User: The target is a hemerythrin domain-containing protein from Streptomyces.

Target sequence: MPKIDLSRDIHMGQRARLFALAVELGAADISHPGPAADQAERCLAMTQELREHADHEDTFIHQLLRERAPQAADALEAEHVRLDAAFVALDDLARALPARPVDSLADAQHALYLALNEVISAYLAHLHAEETVAMPALWEYARPGCRVRHVVHFVQI

Starting binder: PLDEDLKKKLLEALKLFGGEMKRLVAYLEAEDSSSGGDPYKKIIENLKSSIEKIKEAKKIVREDD

In silico complex, binder last:
């Protein structure tokens, strides 16, 4: 059975995507509507992908985490609430950005940049907790010969 | 051999997480093309290797009797 490090490979890609977007927003000149709409679209696409990832993890890993590490599962749920609020705030600013008058675009873009930074902060903390607490607890559950080992193996080494 | 419920869940998980990896590869390859260098080359290579391992894992799960 091949080993796949789902958690680390996906999370490293997500971090790279988040950091690339932060650099792009921080360096952008949005004195024109076209670049503003492009930034908004990139932010909305990113939050949708991060939500999708969280949904997949909840669907396939949630029961195991609840059974083996209930305190870790509680902590991750609390983190999801905070993260959802950060996503909503970023999405709201992104949706409003293309309709802003040109003379207010610089202020609106800075607000978007700060909201992106809030998402990054919350998401990095969430990934850290998953990789250092939740996944090690699940790995101890996945003993050799256990039928669920294939799913846990895909989540981490 | 795997029971049919577990087999179905494994195939679904492999499909969905594999799709996430493919979309990350596409995004990061576009970023490398725009940056004039290859800052994400190793991350992309790791994701592509895992995508290939997912294909092998799907075959093993489907053929498990």
């Amino acid at each position: 059975m091949p080993k796949i490090d789902l958690s680390r490979d996906i999370h490293m890609g997500q971090r790279a995507r988040l950091f690339a977007l932060a650099v792009e927003l921080g360096a952008a000149d949005i004195s024109h509507p076209g670049p503003a709409a492009d930034q908004a679209e990139r932010c909305l696409a990113m939050t949708q992908e991060l939500r999708e990832h969280a949904d997949h993890e909840d669907t396939f890993i949630h029961q195991l985490l609840r059974e083996r590490a209930p305190q870790a599962a509680d902590a991750l749920e609390a983190e999801h609430v905070r993260l959802d609020a950060a996503f909503v705030a970023l999405d709201d600013l992104a949706r409003a950005l293309p309709a802003r008058p040109v003379d207010s675009l610089a202020d609106a873009q800075h607000a978007l940049y700060l909201a992106l930074n809030e998402v990054i902060s919350a998401y990095l903390a969430h990934l850290h907790a998953e990789e250092t607490v939740a996944m090690p607890a699940l790995w101890e559950y996945a003993r050799p010969g256990c039928r669920v080992r294939h799913v846990v193996h895909f989540v981490q080494i | 051999p795997l029971d049919e419920d577990l087999k179905k869940k494994l195939l679904e998980a492999l499909k969905l997480f594999g799709g996430e990896m493919k979309r990350l590869v596409a995004y990061l390859e576009a970023e490398d093309s725009s940056s004039g260098g290859d800052p994400y080359k190793k991350i992309i290579e790791n994701l592509k290797s895992s995508i290939e391992k997912i294909k092998e894992a799907k075959k093993i799960v489907r053929e498990d009797d």

All structures and binding outcomes here are computed predictions, not measurements.

The first candidate is L2V, at a binder loop residue that only grazes the target's R147 and H150. Is any binding penalty predicted?

Advisor: None, and no bonus either. The shorter valine makes no lasting contact, but leucine probably contributed little here. The starting binder remains the best design so far.

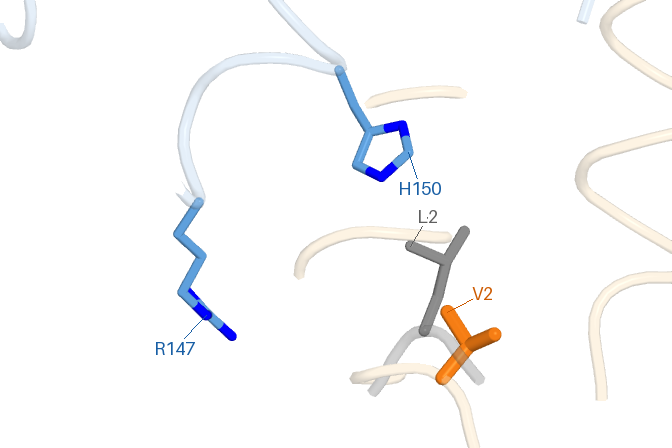
L2V near the target's R147 and H150, with the old side chain gray, the new one orange and target residues blue. The close-ups each come from a single predicted structure, whose polar contacts are dashed; the description keeps to bonds found in a majority of the models.

User: Take L24K/Y27G/L28V/V61F. Binder L24 rests against the target's I10, G13 and Q14, Y27 against R17 and L28 against A16, while V61 brushes M1. Is the modelled association less stable?

Advisor: Yes, much less, so the mutations are dropped. The binder cannot be placed reliably, leaving no contacts to read. Charging a packed leucine and stripping away a tyrosine ring could both hurt.

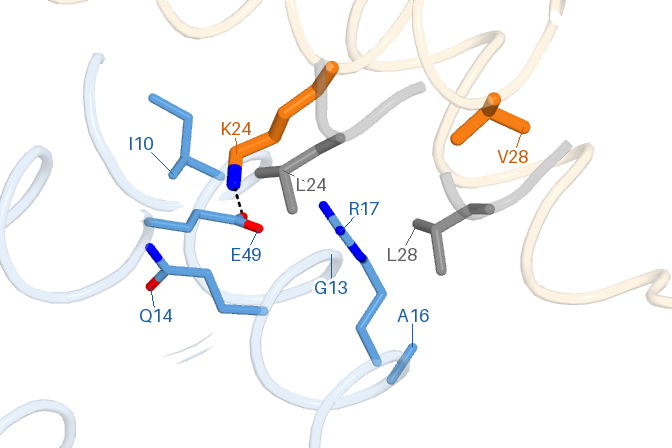
L24K and L28V near the target's I10, G13, Q14 and A16.

User: In E12D/E20K/Y27R/I60V, binder E12 touches the target's F60, E20 hydrogen-bonds to H53 and H56, Y27 meets R17, and I60 meets M1. What happens to the predicted strength of the complex?

Advisor: It weakens, and the starting binder stays. D12 and V60 lose steady contact, and K20 bonds to target H56 but not H53. R27 forms a salt bridge with target E49 yet sits near the positive R17, while binder R23 and D3 each lose a salt bridge. The losses seem to outweigh the gains.

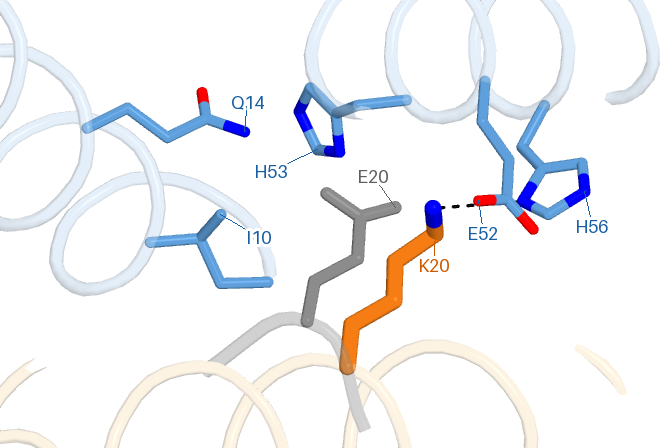
E20K near the target's I10, H53 and H56.

User: Consider L16Q/F17M/E20D/L24N. Binder L16 covers the target's H56 and F60, and F17 reaches both, plus L6, I10 and E57. E20 bonds to the two histidines, and L24 lies along I10, G13 and Q14. Characterise the predicted binding.

Advisor: Severely impaired, with a shifted pose, so this is not kept. M17 retains only target L6 and I10, Q16 loses F60, and D20 bonds to H53 but not H56. Q16 and N24 add hydrogen bonds, which apparently cannot make up for the lost nonpolar packing.

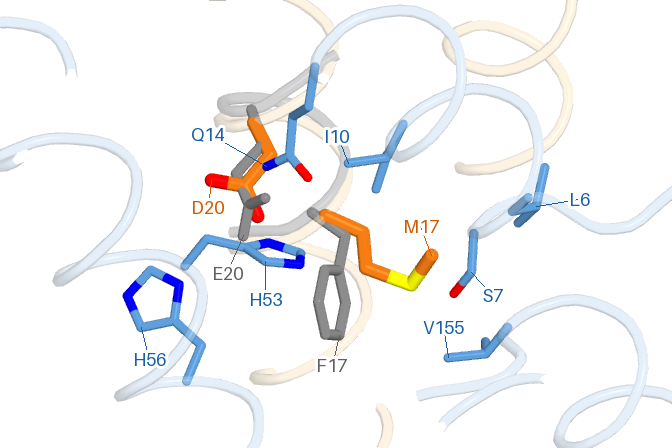
F17M and E20D near the target's L6, I10, H53 and H56.

User: In E12I/R23A/Y40L/L47S, binder E12 touches the target's F60, R23 forms salt bridges with E49 and E52, Y40 meets A16, and L47 meets D9. Is a binding penalty expected?

Advisor: Yes, a large predicted penalty, and nothing carries forward. The binding position is uncertain. Alanine cannot pair with the two target glutamates, a plausible cost, though the other mutations may matter as much.

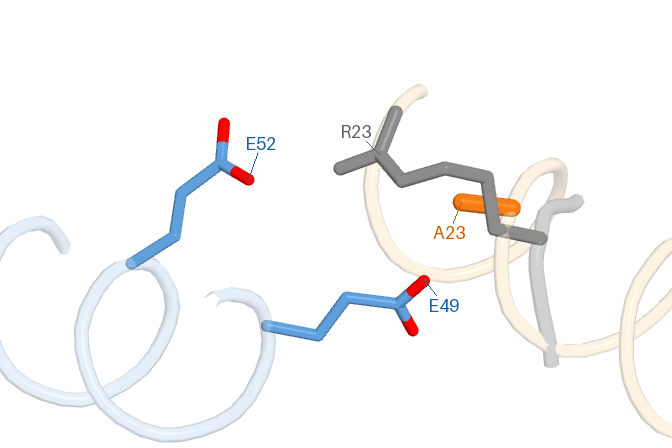
R23A beside the target's E49 and E52.

User: Now D3Q/R23Q/N46Q/S50W. Binder D3 pairs with the target's R147, and R23 with E49 and E52. N46 skims target D9, to which S50 hydrogen-bonds. Does the predicted association become less stable?

Advisor: Yes, far less, with no dependable pose, so the set is discarded. Neutral glutamines cannot form those salt bridges, and tryptophan may be too bulky for the serine's place.

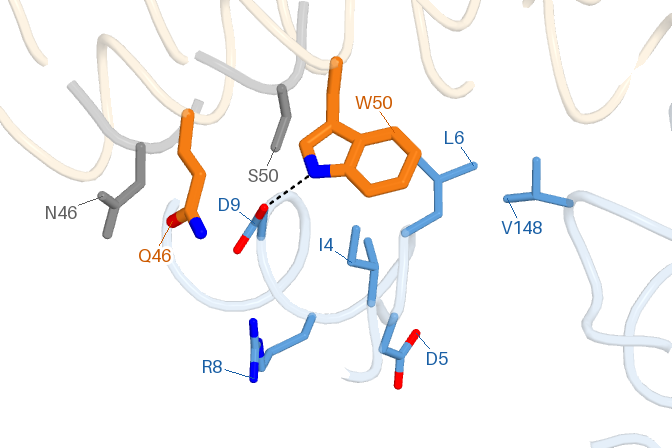
S50W and N46Q near the target's L6, R8 and D9.

User: Binder K9 makes only glancing contact with the target's F60. What does K9F do to the modelled strength of the complex?

Advisor: It strengthens it, and the K9F variant becomes the best design so far. The new ring settles against target F60 and V151. Both are nonpolar, so phenylalanine probably buries surface that the charged, flexible lysine covered poorly.

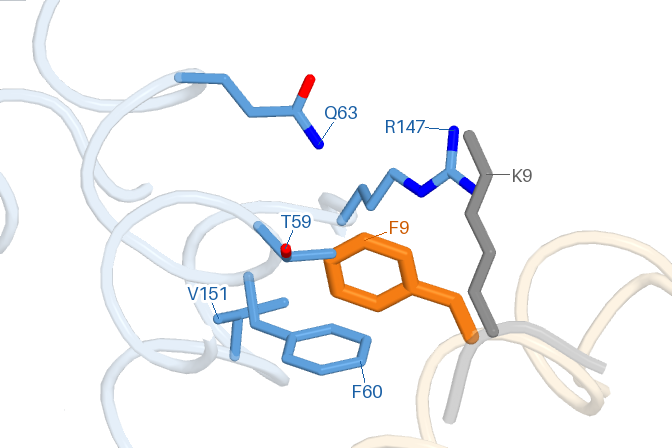
K9F beside the target's F60 and V151.

User: On that background comes L10M/L16I/F17V/L28Y. Binder L10 touches the target's H150, L16 and F17 share H56 and F60, and F17 also meets I10. L28 lightly contacts G13, A16 and R17. Characterise the computed binding.

Advisor: Greatly impaired, so K9F alone stays. I16 keeps its partners, M10 moves to target F154, and Y28 bonds to the backbone of G13 and R17. V17 touches L6 and I10 but loses H56 and F60. The missing ring is a likely cause, though this set does not isolate it.

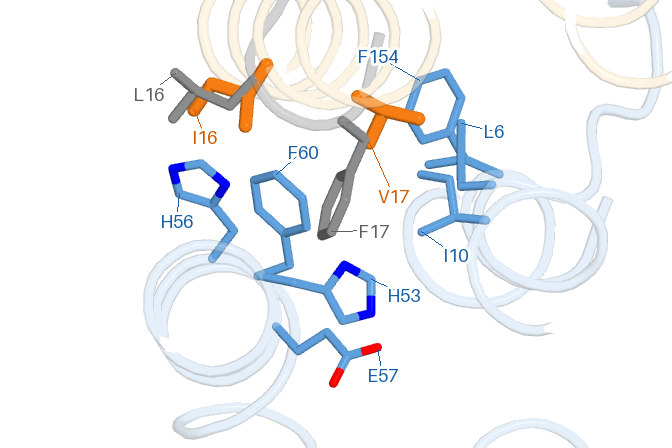
F17V and L16I near the target's L6, I10, H56 and F60.

User: Binder A13 sits against the target's F60. Any predicted binding penalty from A13M?

Advisor: None, and no bonus either, so it is not adopted. Methionine keeps target F60 and reaches L6 and V151 as well. There seems to be room for it, but the contacts do not explain why filling that room brings no gain.

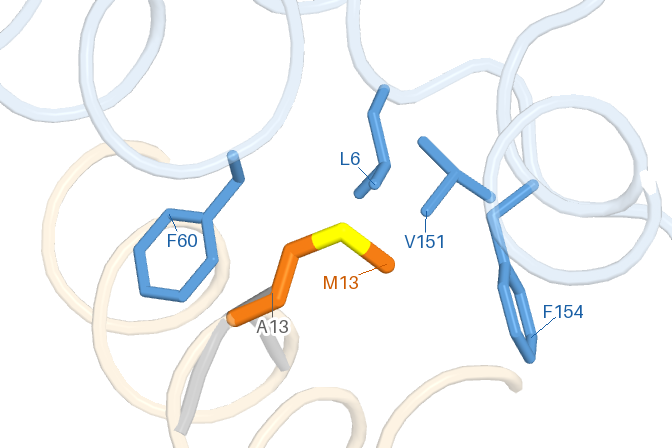
A13M among the target's L6, F60 and V151.

User: In L6N/L14W/N46H/I54K, binder L6 leans on the target's R147 and H150, L14 on F154, and I54 on L6, while N46 grazes D9. Is the association predicted to be less stable?

Advisor: Yes, by a wide margin, and the mutations are left behind. No trustworthy arrangement emerges. Tryptophan might crowd the interface, and lysine suits the target's nonpolar L6 poorly, but neither is tested separately.

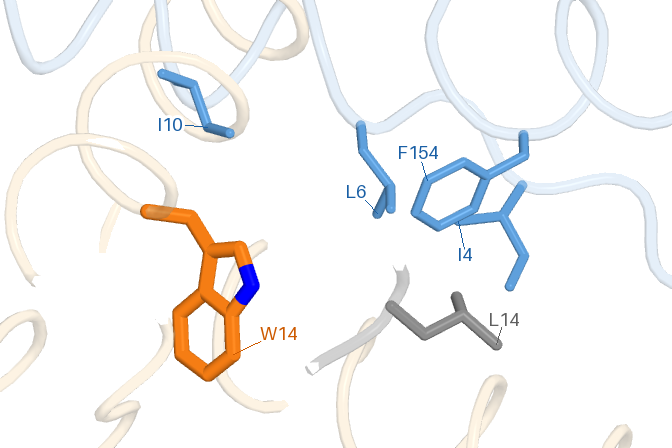
L14W, overlaid on the earlier design's pose, near the target's L6 and F154.

User: Binder E20 nestles against the target's H53 and H56, hydrogen-bonding to both. What does E20N do to the predicted strength of the complex?

Advisor: It weakens it sharply, so glutamate stays. Asparagine still bonds to both histidines, but it now touches target I10, which binder F17 loses. Hydrogen bonds alone therefore seem insufficient. Glutamate's length and charge may both matter, since the earlier candidates with shorter aspartate or positive lysine also fare worse.

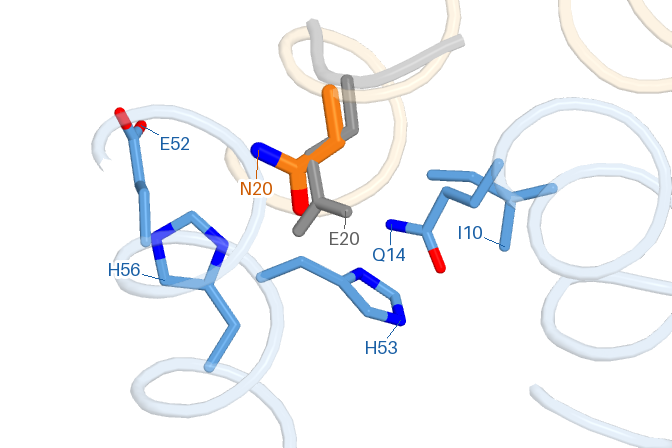
E20N near the target's I10, H53 and H56.

User: Consider F9M/L10K/A13K/E20K. Binder F9 covers the target's F60 and V151, L10 touches H150, A13 meets F60, and E20 bonds to H53 and H56. Characterise the predicted binding.

Advisor: Badly impaired, with no credible pose, and the set is rejected. It removes the ring at binder position 9 and adds three lysines to the contact face. Burying charge beside target F60 is probably costly, as is giving up the glutamate.

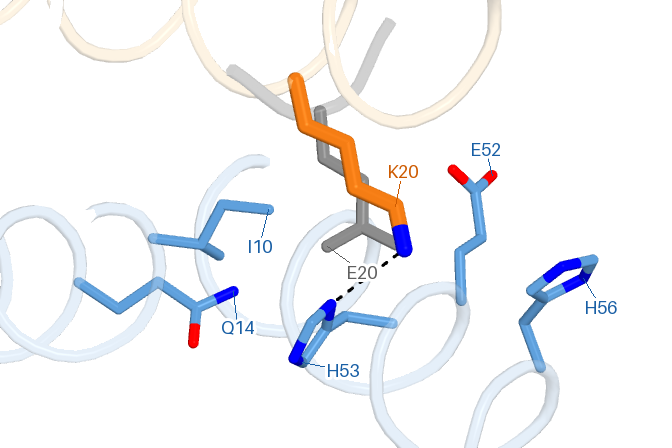
E20K near the target's E52, H53 and H56.

User: Binder F17 lies among the target's I10, H56 and F60. Any computed binding penalty from F17T?

Advisor: Yes, a large one, so phenylalanine stays. Threonine touches target L6 and I10 but reaches neither H56 nor F60, just like methionine and valine before it. With only one mutation here, the result suggests that a broad ring spanning these residues anchors the interface.

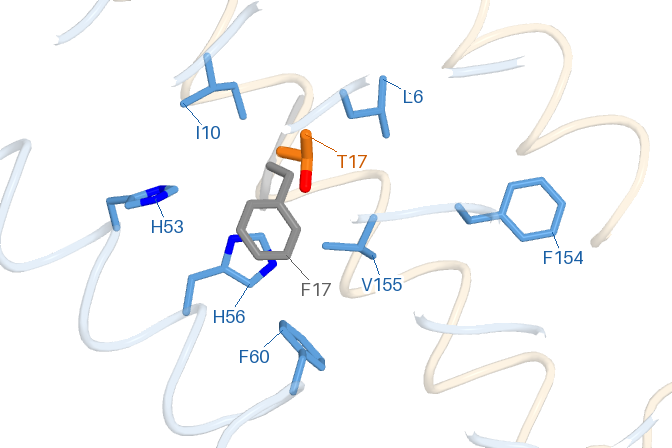
F17T among the target's L6, I10, H56 and F60.

User: Binder D5 just brushes the target's R147. Does D5Q make the modelled association less stable?

Advisor: No, stability is about the same, and the best design so far is unchanged. Glutamine has no persistent target partner. The aspartate was probably too loosely engaged for its charge to count.

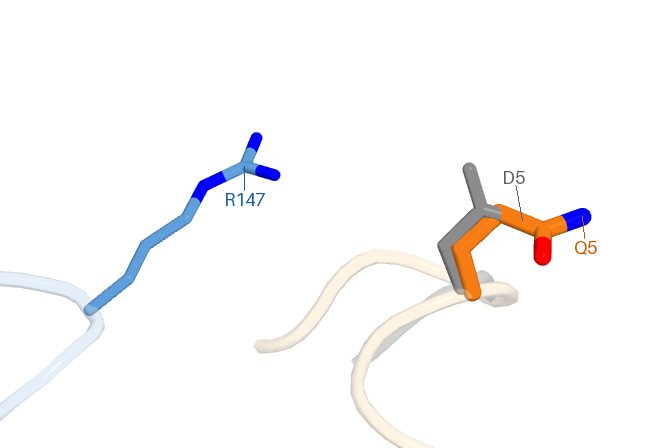
D5Q near the target's R147.

User: In L6D/A13M/K22E/N46D, binder L6 rests on the target's R147 and H150, A13 touches F60, K22 has no regular partner, and N46 skims D9. What happens to the predicted strength of the complex?

Advisor: It strengthens, and all four mutations join K9F in the best design so far. D6 forms a salt bridge with target R147, and M13 contacts F60, V151 and V155. Binder F9 also gains R147, while L2 and I60 gain F154. E22 stays unengaged, and D46 sits near the similarly negative target D9. The salt bridge and wider packing may explain the gain, but no single mutation can be credited, and A13M alone made no notable difference.

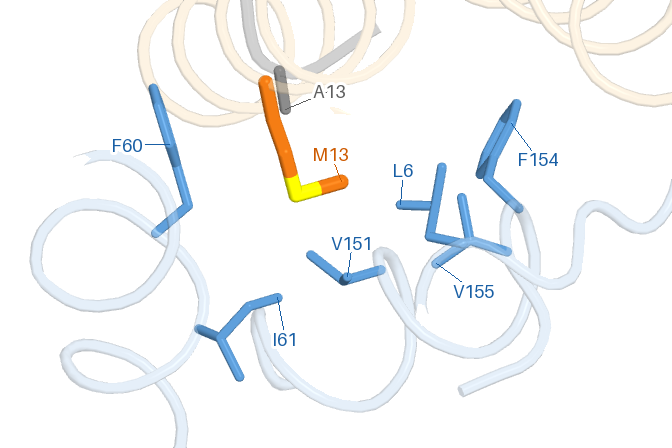
A13M among the target's F60, V151 and V155.

User: From there, take M13I/E20K/L28T/A57F. Binder M13 touches the target's F60, V151 and V155, and E20 bonds to H53 and H56. L28 grazes G13, A16 and R17, and A57 grazes P2 and I4. Characterise the expected binding.

Advisor: The prediction is strongly impaired binding, so none is retained. F57 gains packing against target M1, P2, I4 and F154, and K20 pairs with E52. However, K20 loses the hydrogen bond to H53, I13 keeps only F60, and binder F17 loses H53 and E57. Gains at the edge apparently cannot offset a disturbed centre.

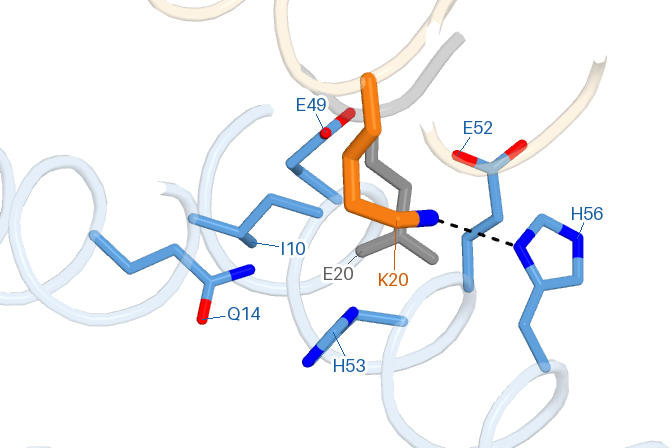
E20K near the target's E52, H53 and H56.

User: In P1A/I43Y/D46Y/I60L, binder P1 brushes the target's H150, and I43 brushes M12, G13 and A16. D46 lies near the negative D9, and I60 meets M1, P2 and F154. Any predicted binding penalty?

Advisor: None, and no bonus either, so these are not carried forward. Y43 fits against target M12 and A16, Y46 removes the like-charge pairing, and A1 and L60 keep their predecessors' partners. Binder M13 loses V151, so small gains and losses may cancel.

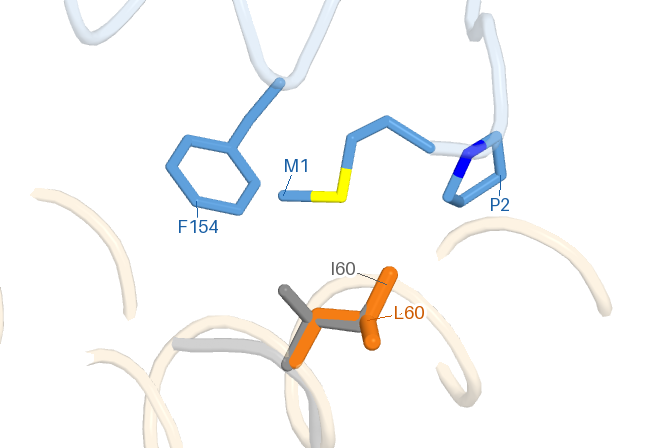
I60L beside the target's M1, P2 and F154.

User: Which design is best overall?

Advisor: The one carrying L6D/K9F/A13M/K22E/N46D. It is predicted to bind better than the starting binder, with a confidently modelled interface.

Final sequence: PLDEDDKKFLLEMLKLFGGEMERLVAYLEAEDSSSGGDPYKKIIEDLKSSIEKIKEAKKIVREDD

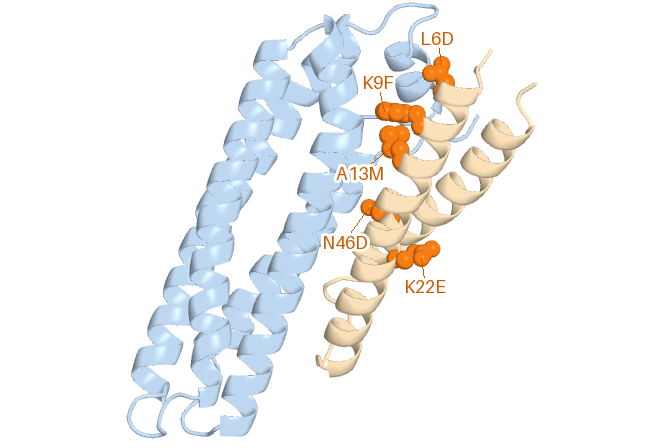
The whole final complex, with the target pale blue, the binder pale orange and side chains that differ from the start as orange spheres.

User: What does this target want from a binder?

Advisor: The predictions favor a mostly nonpolar face on the binder's first helix, with well-placed charges. Single mutations give the firmest evidence. They favor phenylalanine at binder position 17, spanning target I10, H56 and F60, glutamate at 20 against H53 and H56, and another phenylalanine at 9 over F60 and V151. Position 13 accepts alanine or methionine.

Evidence from grouped mutations is less certain. It supports leucines at binder positions 16 and 24, arginine at 23 facing target E49 and E52, and aspartate at 6 facing R147. On the second helix, the favored design keeps a small serine at 50 bonded to target D9 and a nonpolar residue at 60 against M1, P2 and F154.

The predictions argue against shrinking binder F17, shortening E20 or reversing its charge, neutralising R23, and placing lysines against nonpolar target surface. Extra contacts at the rim are not predicted to compensate when the central ones are lost.